The binder covered a broad surface of the bacterial very short patch repair endonuclease: a helix bearing both hydrophobic and basic side chains, a glycine- and serine-rich loop with exposed backbone, and a cluster of aromatic residues beside a loop containing proline and threonine.

The target sequence was: MADVFDRKKRSQIMASIRGSGTSIERSLSRLLRELGIKPRCHQKHLPGSPDFVLYRQKVIIFTNGCFWHGHEKCKRAVLPTTNRTFWEHKVSNNIRRDRRQCRLLRKMGWSVITFWSCKKISVQNFAARLRRVGVKISV

The starting design, a helical minibinder of 77 residues, was: SLEEMLRFRARMNKFSEEDFQKLLEMARILKEKYGFSDEEIVDKLDNMFEGLEEIAGGNHEKFIREFKILYEELKNA

This is the structural model for those sequences.
Amino acid sequence: MADVFDRKKRSQIMASIRGSGTSIERSLSRLLRELGIKPRCHQKHLPGSPDFVLYRQKVIIFTNGCFWHGHEKCKRAVLPTTNRTFWEHKVSNNIRRDRRQCRLLRKMGWSVITFWSCKKISVQNFAARLRRVGVKISV
Amino acid sequence: SLEEMLRFRARMNKFSEEDFQKLLEMARILKEKYGFSDEEIVDKLDNMFEGLEEIAGGNHEKFIREFKILYEELKNA
């Protein structure tokens, strides 16, 4: 029984590793589909090349890697001790860029939501986040 | 560099040098065969480490054993 569970979990891990996009991108794509929302993906003409754009709802969704985008109080965001000044500068620049891009998008009238790659997200929590920014959820 | 990043990750997860070389080869495969960016690779591998911990339940030998299975599956795909 436990070996069957472990094998299933291992298969899920491998599918995530080989699958297009990040694990969080794949999860959010599935959740949007379950909610009946069809996003545009990876819109390079918008600041930050957002991972998902809900044009009708005027919502942008970013999926951020915790290390590269400096997720506060997150184990994945702990900087290496070697070459620390380089990593501090690189992550700080990413944080600064993220903030600038978010401000630009909000000035353009977008609602901006960010999900961190370390998070597991239920459809209920996802729907709540969307409703908070004014998205109508039919289900 | 990606290698520096992965060496830090390997140290945090108590990898032997041999297992670290397997991790580097996984990253190379993801980059060269699958075309993922360095940021995507680190993110995927961080998710892998979390999943391995869920399976291992704190048992490091099991963690490493499961990692090696994933490595062989990816290498032979």

Every structure and outcome here came from computer prediction, and none was measured in an assay. Each step mutated the parent sequence, meaning the best design so far, and was judged against it.

The first step made Tyr34→Glu + Leu52→Tyr in the binder. Tyr34, in helix 2, lay against target Arg18, while Leu52, in helix 3, only grazed target Ile13. The modelled interface deteriorated. The binder could not be placed reliably, so there were no contacts to explain why, and neither mutation could be blamed alone.

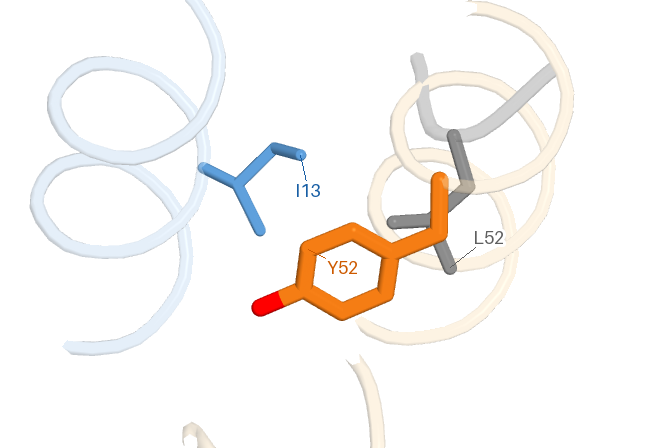
Leu52→Tyr is shown near target Ile13, with the old side chain gray, the new one orange and the target's residues blue. These views use one predicted model apiece and draw its polar contacts as dashes; a bond that most other predictions lack is treated as absent in the text.

Phe8→Met changed a helix 1 residue that rested on target Val78, Leu79 and Pro80. It was predicted to be tolerated, but was not kept. Methionine shifted to target Pro80 and Thr81, and binder Met12 reached target Lys75. Lost hydrogen bonds to target His69 and Ser117 may have offset any benefit.

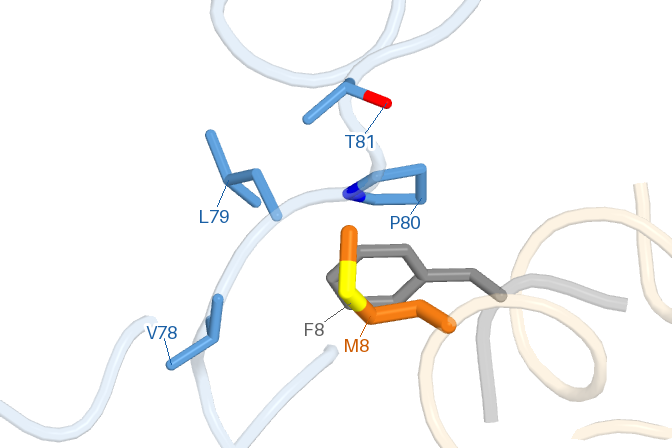
Phe8→Met is shown with target Val78, Leu79, Pro80 and Thr81.

Glu4→Asp shortened a helix 1 side chain that touched target Trp87. Predicted affinity was about the same, and the parent sequence stood. Aspartate still reached the tryptophan, which may explain the tolerance, although binder Asp43 lost its hydrogen bond to target Ser117.

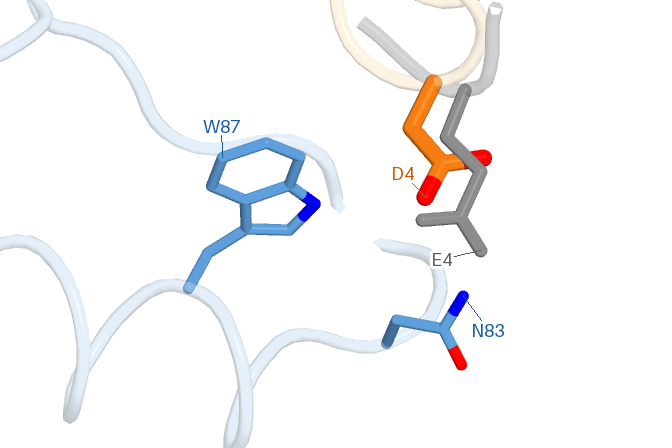
Glu4→Asp appears beside target Asn83 and Trp87.

In helix 3, Glu39→Pro replaced a residue that leaned on target Trp68 and hydrogen-bonded to His69. The modelled interface held level, and glutamate stayed. Proline preserved the tryptophan contact without the hydrogen bond, suggesting that this bond contributed little.

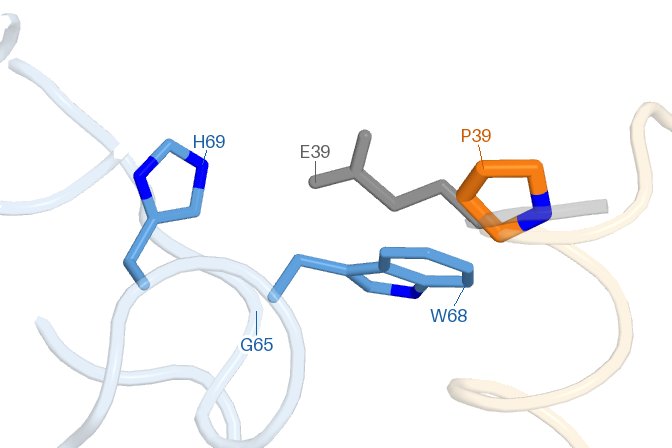
Glu39→Pro is drawn with target Gly65, Trp68 and His69.

Glu73→Arg reversed a charge in helix 4, where glutamate had brushed target Arg10 and Met14. Predicted affinity hardly moved, and the mutation was dropped. Arg73 made a backbone hydrogen bond with target Arg18, perhaps balanced by its nearness to the positive Arg10, which also lost contact with binder Ile55.

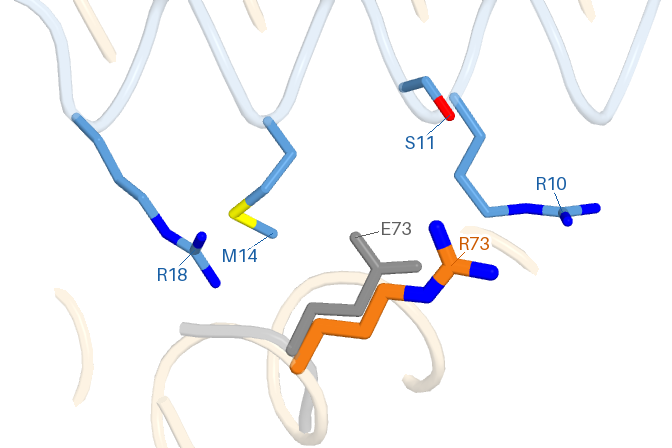
Glu73→Arg is shown with target Arg10, Met14 and Arg18.

Glu4→Ala removed most of the side chain lying against target Trp87. This was predicted to be tolerated, leaving the parent sequence in place. Alanine made no lasting contact, and binder Met5 also lost Trp87, so the glutamate seemed dispensable in this background.

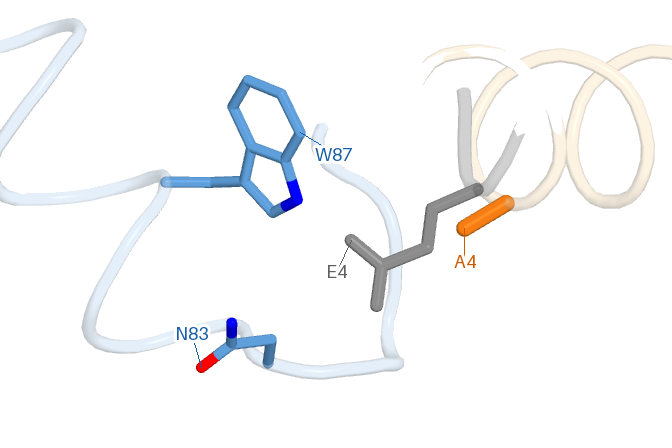
Glu4→Ala appears beside target Asn83 and Trp87.

Met5→Ile altered the neighbouring helix 1 residue, which touched target Phe67 and Trp87. The modelled interface improved greatly, and this variant became the parent sequence. Isoleucine kept those partners and added target Trp68. Its branched, less flexible hydrophobic side chain probably fitted the aromatic cluster more snugly.

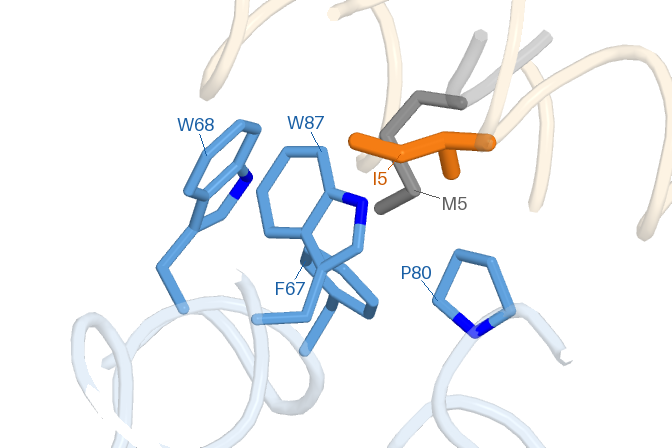
Met5→Ile is drawn with target Phe67, Trp68, Pro80 and Trp87.

Ile55→Leu reshaped a helix 3 residue that sat against target Asp6, Lys9 and Arg10. With predicted affinity essentially unchanged, isoleucine was retained. Leucine touched Asp6 and Lys9 but missed Arg10, implying that the exact branching mattered little here.

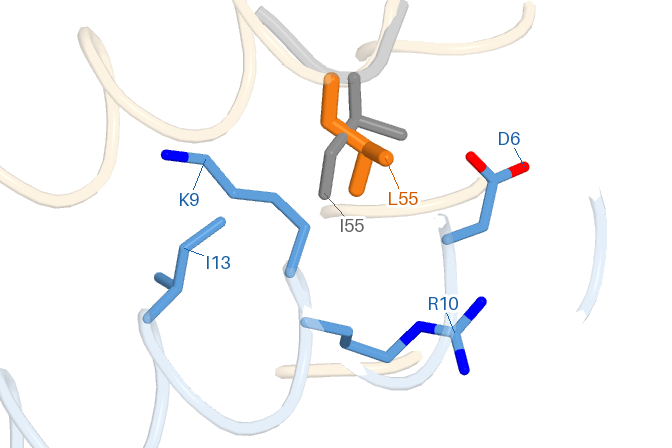
Ile55→Leu is shown with target Asp6, Lys9, Arg10 and Ile13.

Ile5→Thr introduced a hydroxyl where the binder met target Phe67, Trp68 and Trp87. Predicted affinity was far lower, and Ile5 stayed. Threonine reached only Phe67. Although branched like isoleucine, it is smaller and polar, so the cluster apparently needed hydrophobic bulk as well as shape.

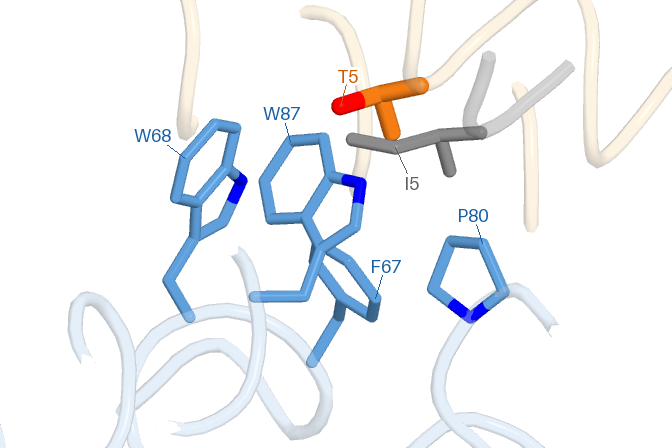
Ile5→Thr appears with target Phe67, Trp68, Pro80 and Trp87.

Leu52→Phe + Ala77→Asp changed residues with only glancing contacts, Leu52 to target Ile13 and the terminal Ala77 to target Arg18. The pair was predicted to be tolerated and was not adopted. Phenylalanine settled against Ile13 and aspartate formed a salt bridge with Arg18, while binder Leu70 lost target Arg10. The added contacts may have been too peripheral to help.

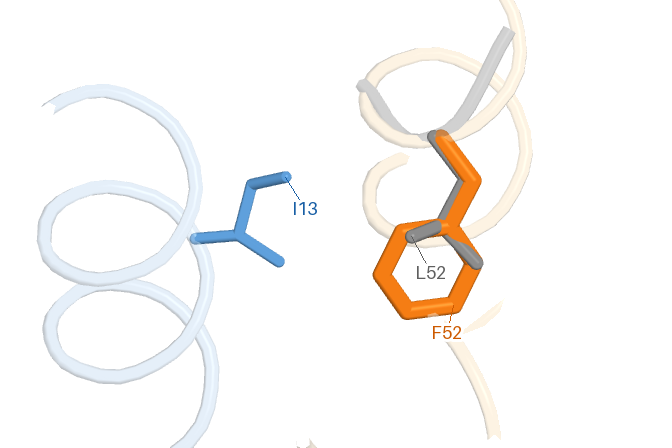
Leu52→Phe is shown beside target Ile13.

Phe8→Met was tried again, now alongside Ile5, replacing the ring that lay on target Val78, Leu79 and Pro80. This time it was predicted to be advantageous and joined the parent sequence. Methionine again moved to Pro80 and Thr81, and binder Glu4 gained contact with Pro80. No contacts were lost elsewhere, so the flexible side chain's value probably depended on how the rest of helix 1 was seated.

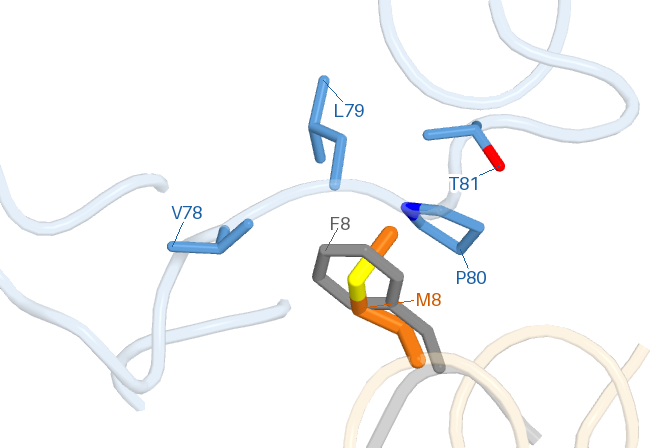
Phe8→Met is drawn with target Val78, Leu79, Pro80 and Thr81.

Glu4→Tyr replaced a residue that now touched target Pro80 and hydrogen-bonded to Trp87. The modelled interface deteriorated, and the mutation was discarded. Tyrosine lay against target Thr82 and Trp87 without that bond, and binder Met8 slid from target Thr81 to Leu79. Since alanine had been tolerated earlier, the ring's bulk was a likelier cause than the missing bond.

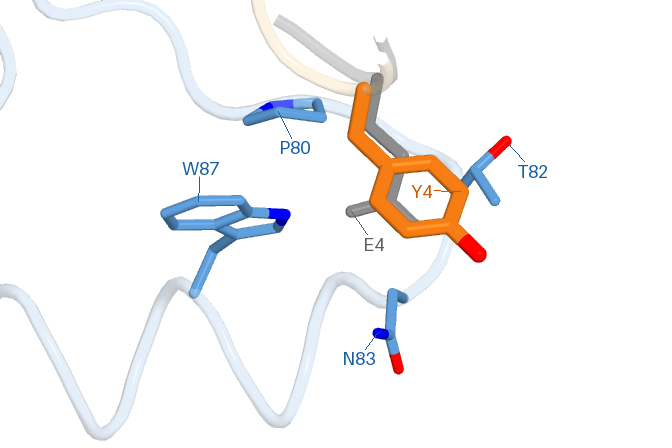
Glu4→Tyr appears with target Pro80, Thr82, Asn83 and Trp87.

In Phe36→Ala + Glu73→Met, the binder's loop residue Phe36 had rested on target Arg18, and Glu73 had skimmed target Met14 and Arg18. Predicted affinity stayed level, so neither mutation was kept. Alanine had no stable partner, whereas methionine met target Arg10 and Met14. Binder Leu74 gained target Ile17, and binder Ile55 lost Arg10. Gains and losses may have cancelled.

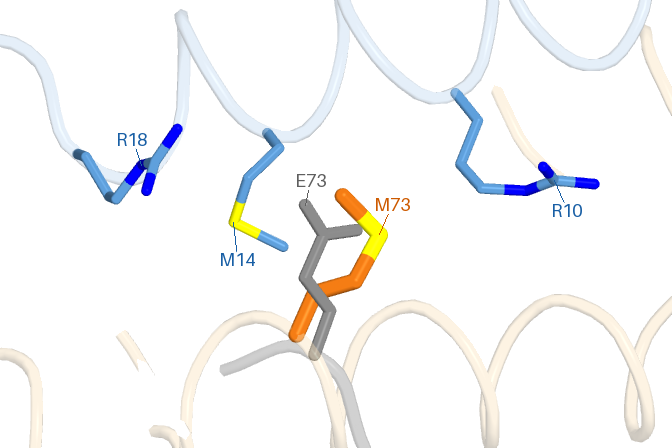
Glu73→Met is shown with target Arg10, Met14 and Arg18.

Glu50→Tyr exchanged a helix 3 residue that formed a salt bridge with target Arg76. It was predicted to be damaging and was rejected. Tyrosine made only faint contact with target Arg76 and Lys120, binder Glu54 lost its salt bridge to Lys120, and binder Met8 again traded Thr81 for Leu79. This basic patch appeared to prefer a negative charge.

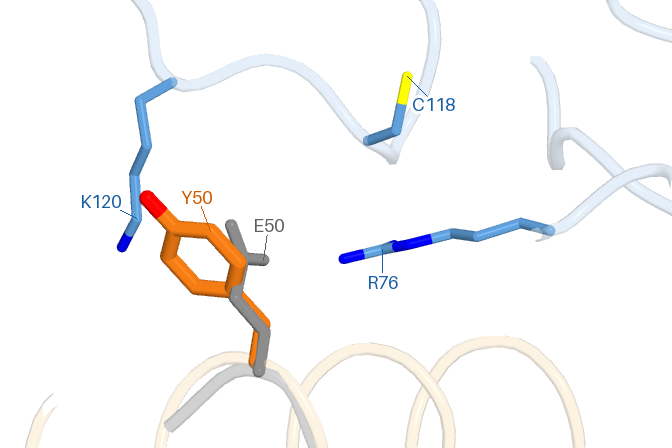
Glu50→Tyr is drawn with target Arg76, Cys118 and Lys120.

Glu73→Arg was then repeated on the newer parent sequence, where glutamate lightly touched target Met14 and Arg18. The modelled interface was no better or worse, and glutamate remained. Arginine sat near the like-charged target Arg10, while binder Ile55 and Leu74 lost Arg10 and Met14, respectively. The contacts did not explain why this cost so little.

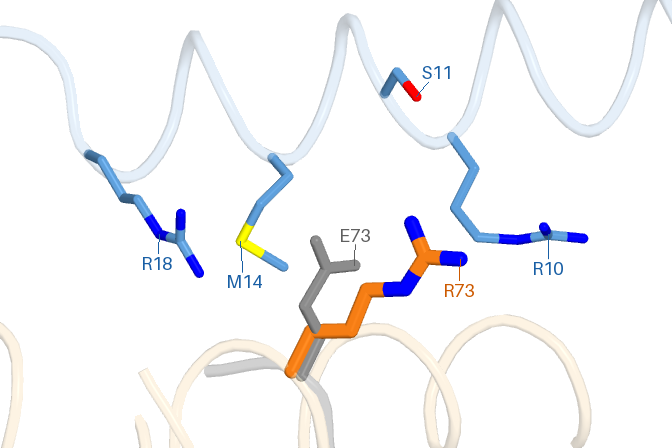
Glu73→Arg appears with target Arg10, Ser11, Met14 and Arg18.

Asp46→Asn + Leu70→Ala altered a helix 3 residue touching target Arg76 and a helix 4 residue spanning target Arg10, Ile13 and Met14. Predicted affinity was much lower, and the parent sequence stood. Asparagine still touched Arg76, but alanine reached only Met14, which binder Leu74 lost. New contacts elsewhere, including a salt bridge from binder Asp43 to Arg76, did not compensate. Lost hydrophobic packing was a plausible cause, though the removal of Asp46's charge was not tested separately.

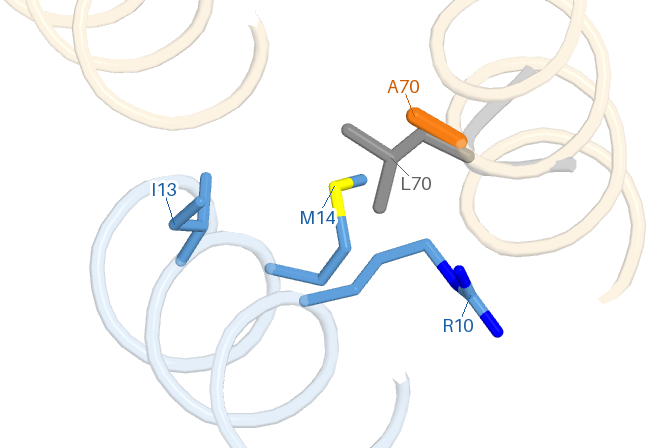
Leu70→Ala is shown with target Arg10, Ile13 and Met14.

Glu4→Asp + Asp43→Ile changed helices 1 and 3 together. Glu4 had touched target Pro80 and hydrogen-bonded to Trp87, while Asp43 had touched target Thr22 and hydrogen-bonded to the Ser23 backbone. The modelled interface improved, and both mutations were kept. Asp4 nestled among target Pro80, Thr82, Asn83 and Trp87, hydrogen-bonding to Asn83 and Trp87, and Ile43 lay against target Thr22, Gly65 and Ser117. Binder Tyr34 and Glu39 gained hydrogen bonds to target Arg18 and the Gly65 backbone, respectively, although binder Leu70 lost target Ile13. A closer fit at either site might have helped. Glu4→Asp alone had been neutral on an earlier parent sequence, so the credit could not be divided.

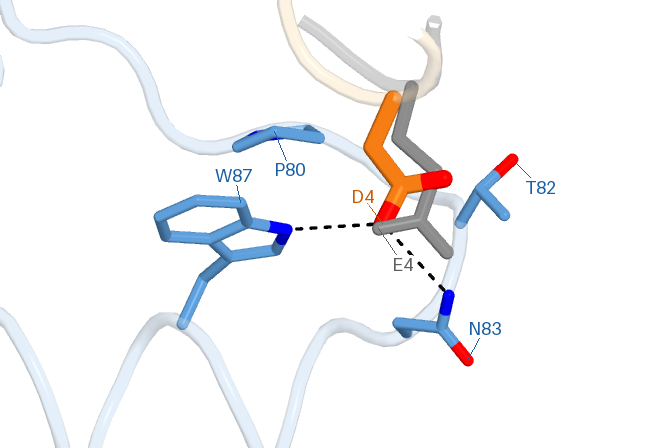
Glu4→Asp is drawn with target Pro80, Thr82, Asn83 and Trp87.

The best design overall carried Glu4→Asp + Met5→Ile + Phe8→Met + Asp43→Ile. Its interface was confidently modelled, and its predicted affinity was far higher than that of the starting design.

Its sequence was: SLEDILRMRARMNKFSEEDFQKLLEMARILKEKYGFSDEEIVIKLDNMFEGLEEIAGGNHEKFIREFKILYEELKNA

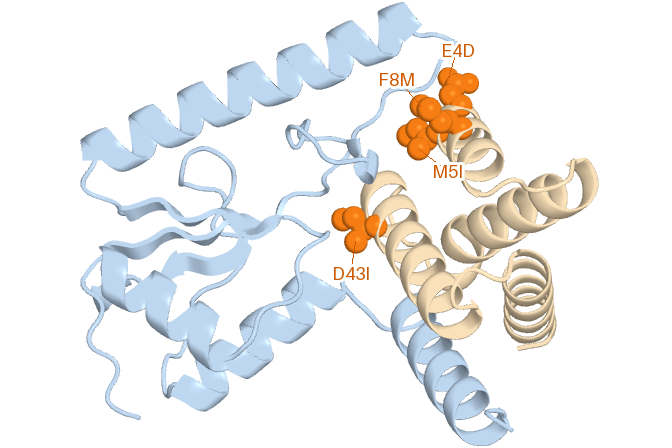
The whole final complex is shown with the target pale blue, the binder pale orange and the mutated side chains as orange spheres.

For this target, the predictions most clearly favored isoleucine at binder position 5, against target Phe67, Trp68 and Trp87. With it in place, they preferred methionine at position 8 beside target Pro80, and a short acidic residue at 4 combined with a hydrophobic one at 43. They also favored keeping glutamate at 50, facing target Arg76, and Leu70 on the target helix together with Asp46. Binder Lys44 hydrogen-bonded to the target's exposed backbone in both the starting and final models, but was never tested. Positions 39, 55 and 73 accepted the substitutions tried without predicted gain. The models argued against a small polar residue at 5, tyrosine at 4 or 50, and the pairs Tyr34→Glu + Leu52→Tyr and Asp46→Asn + Leu70→Ala.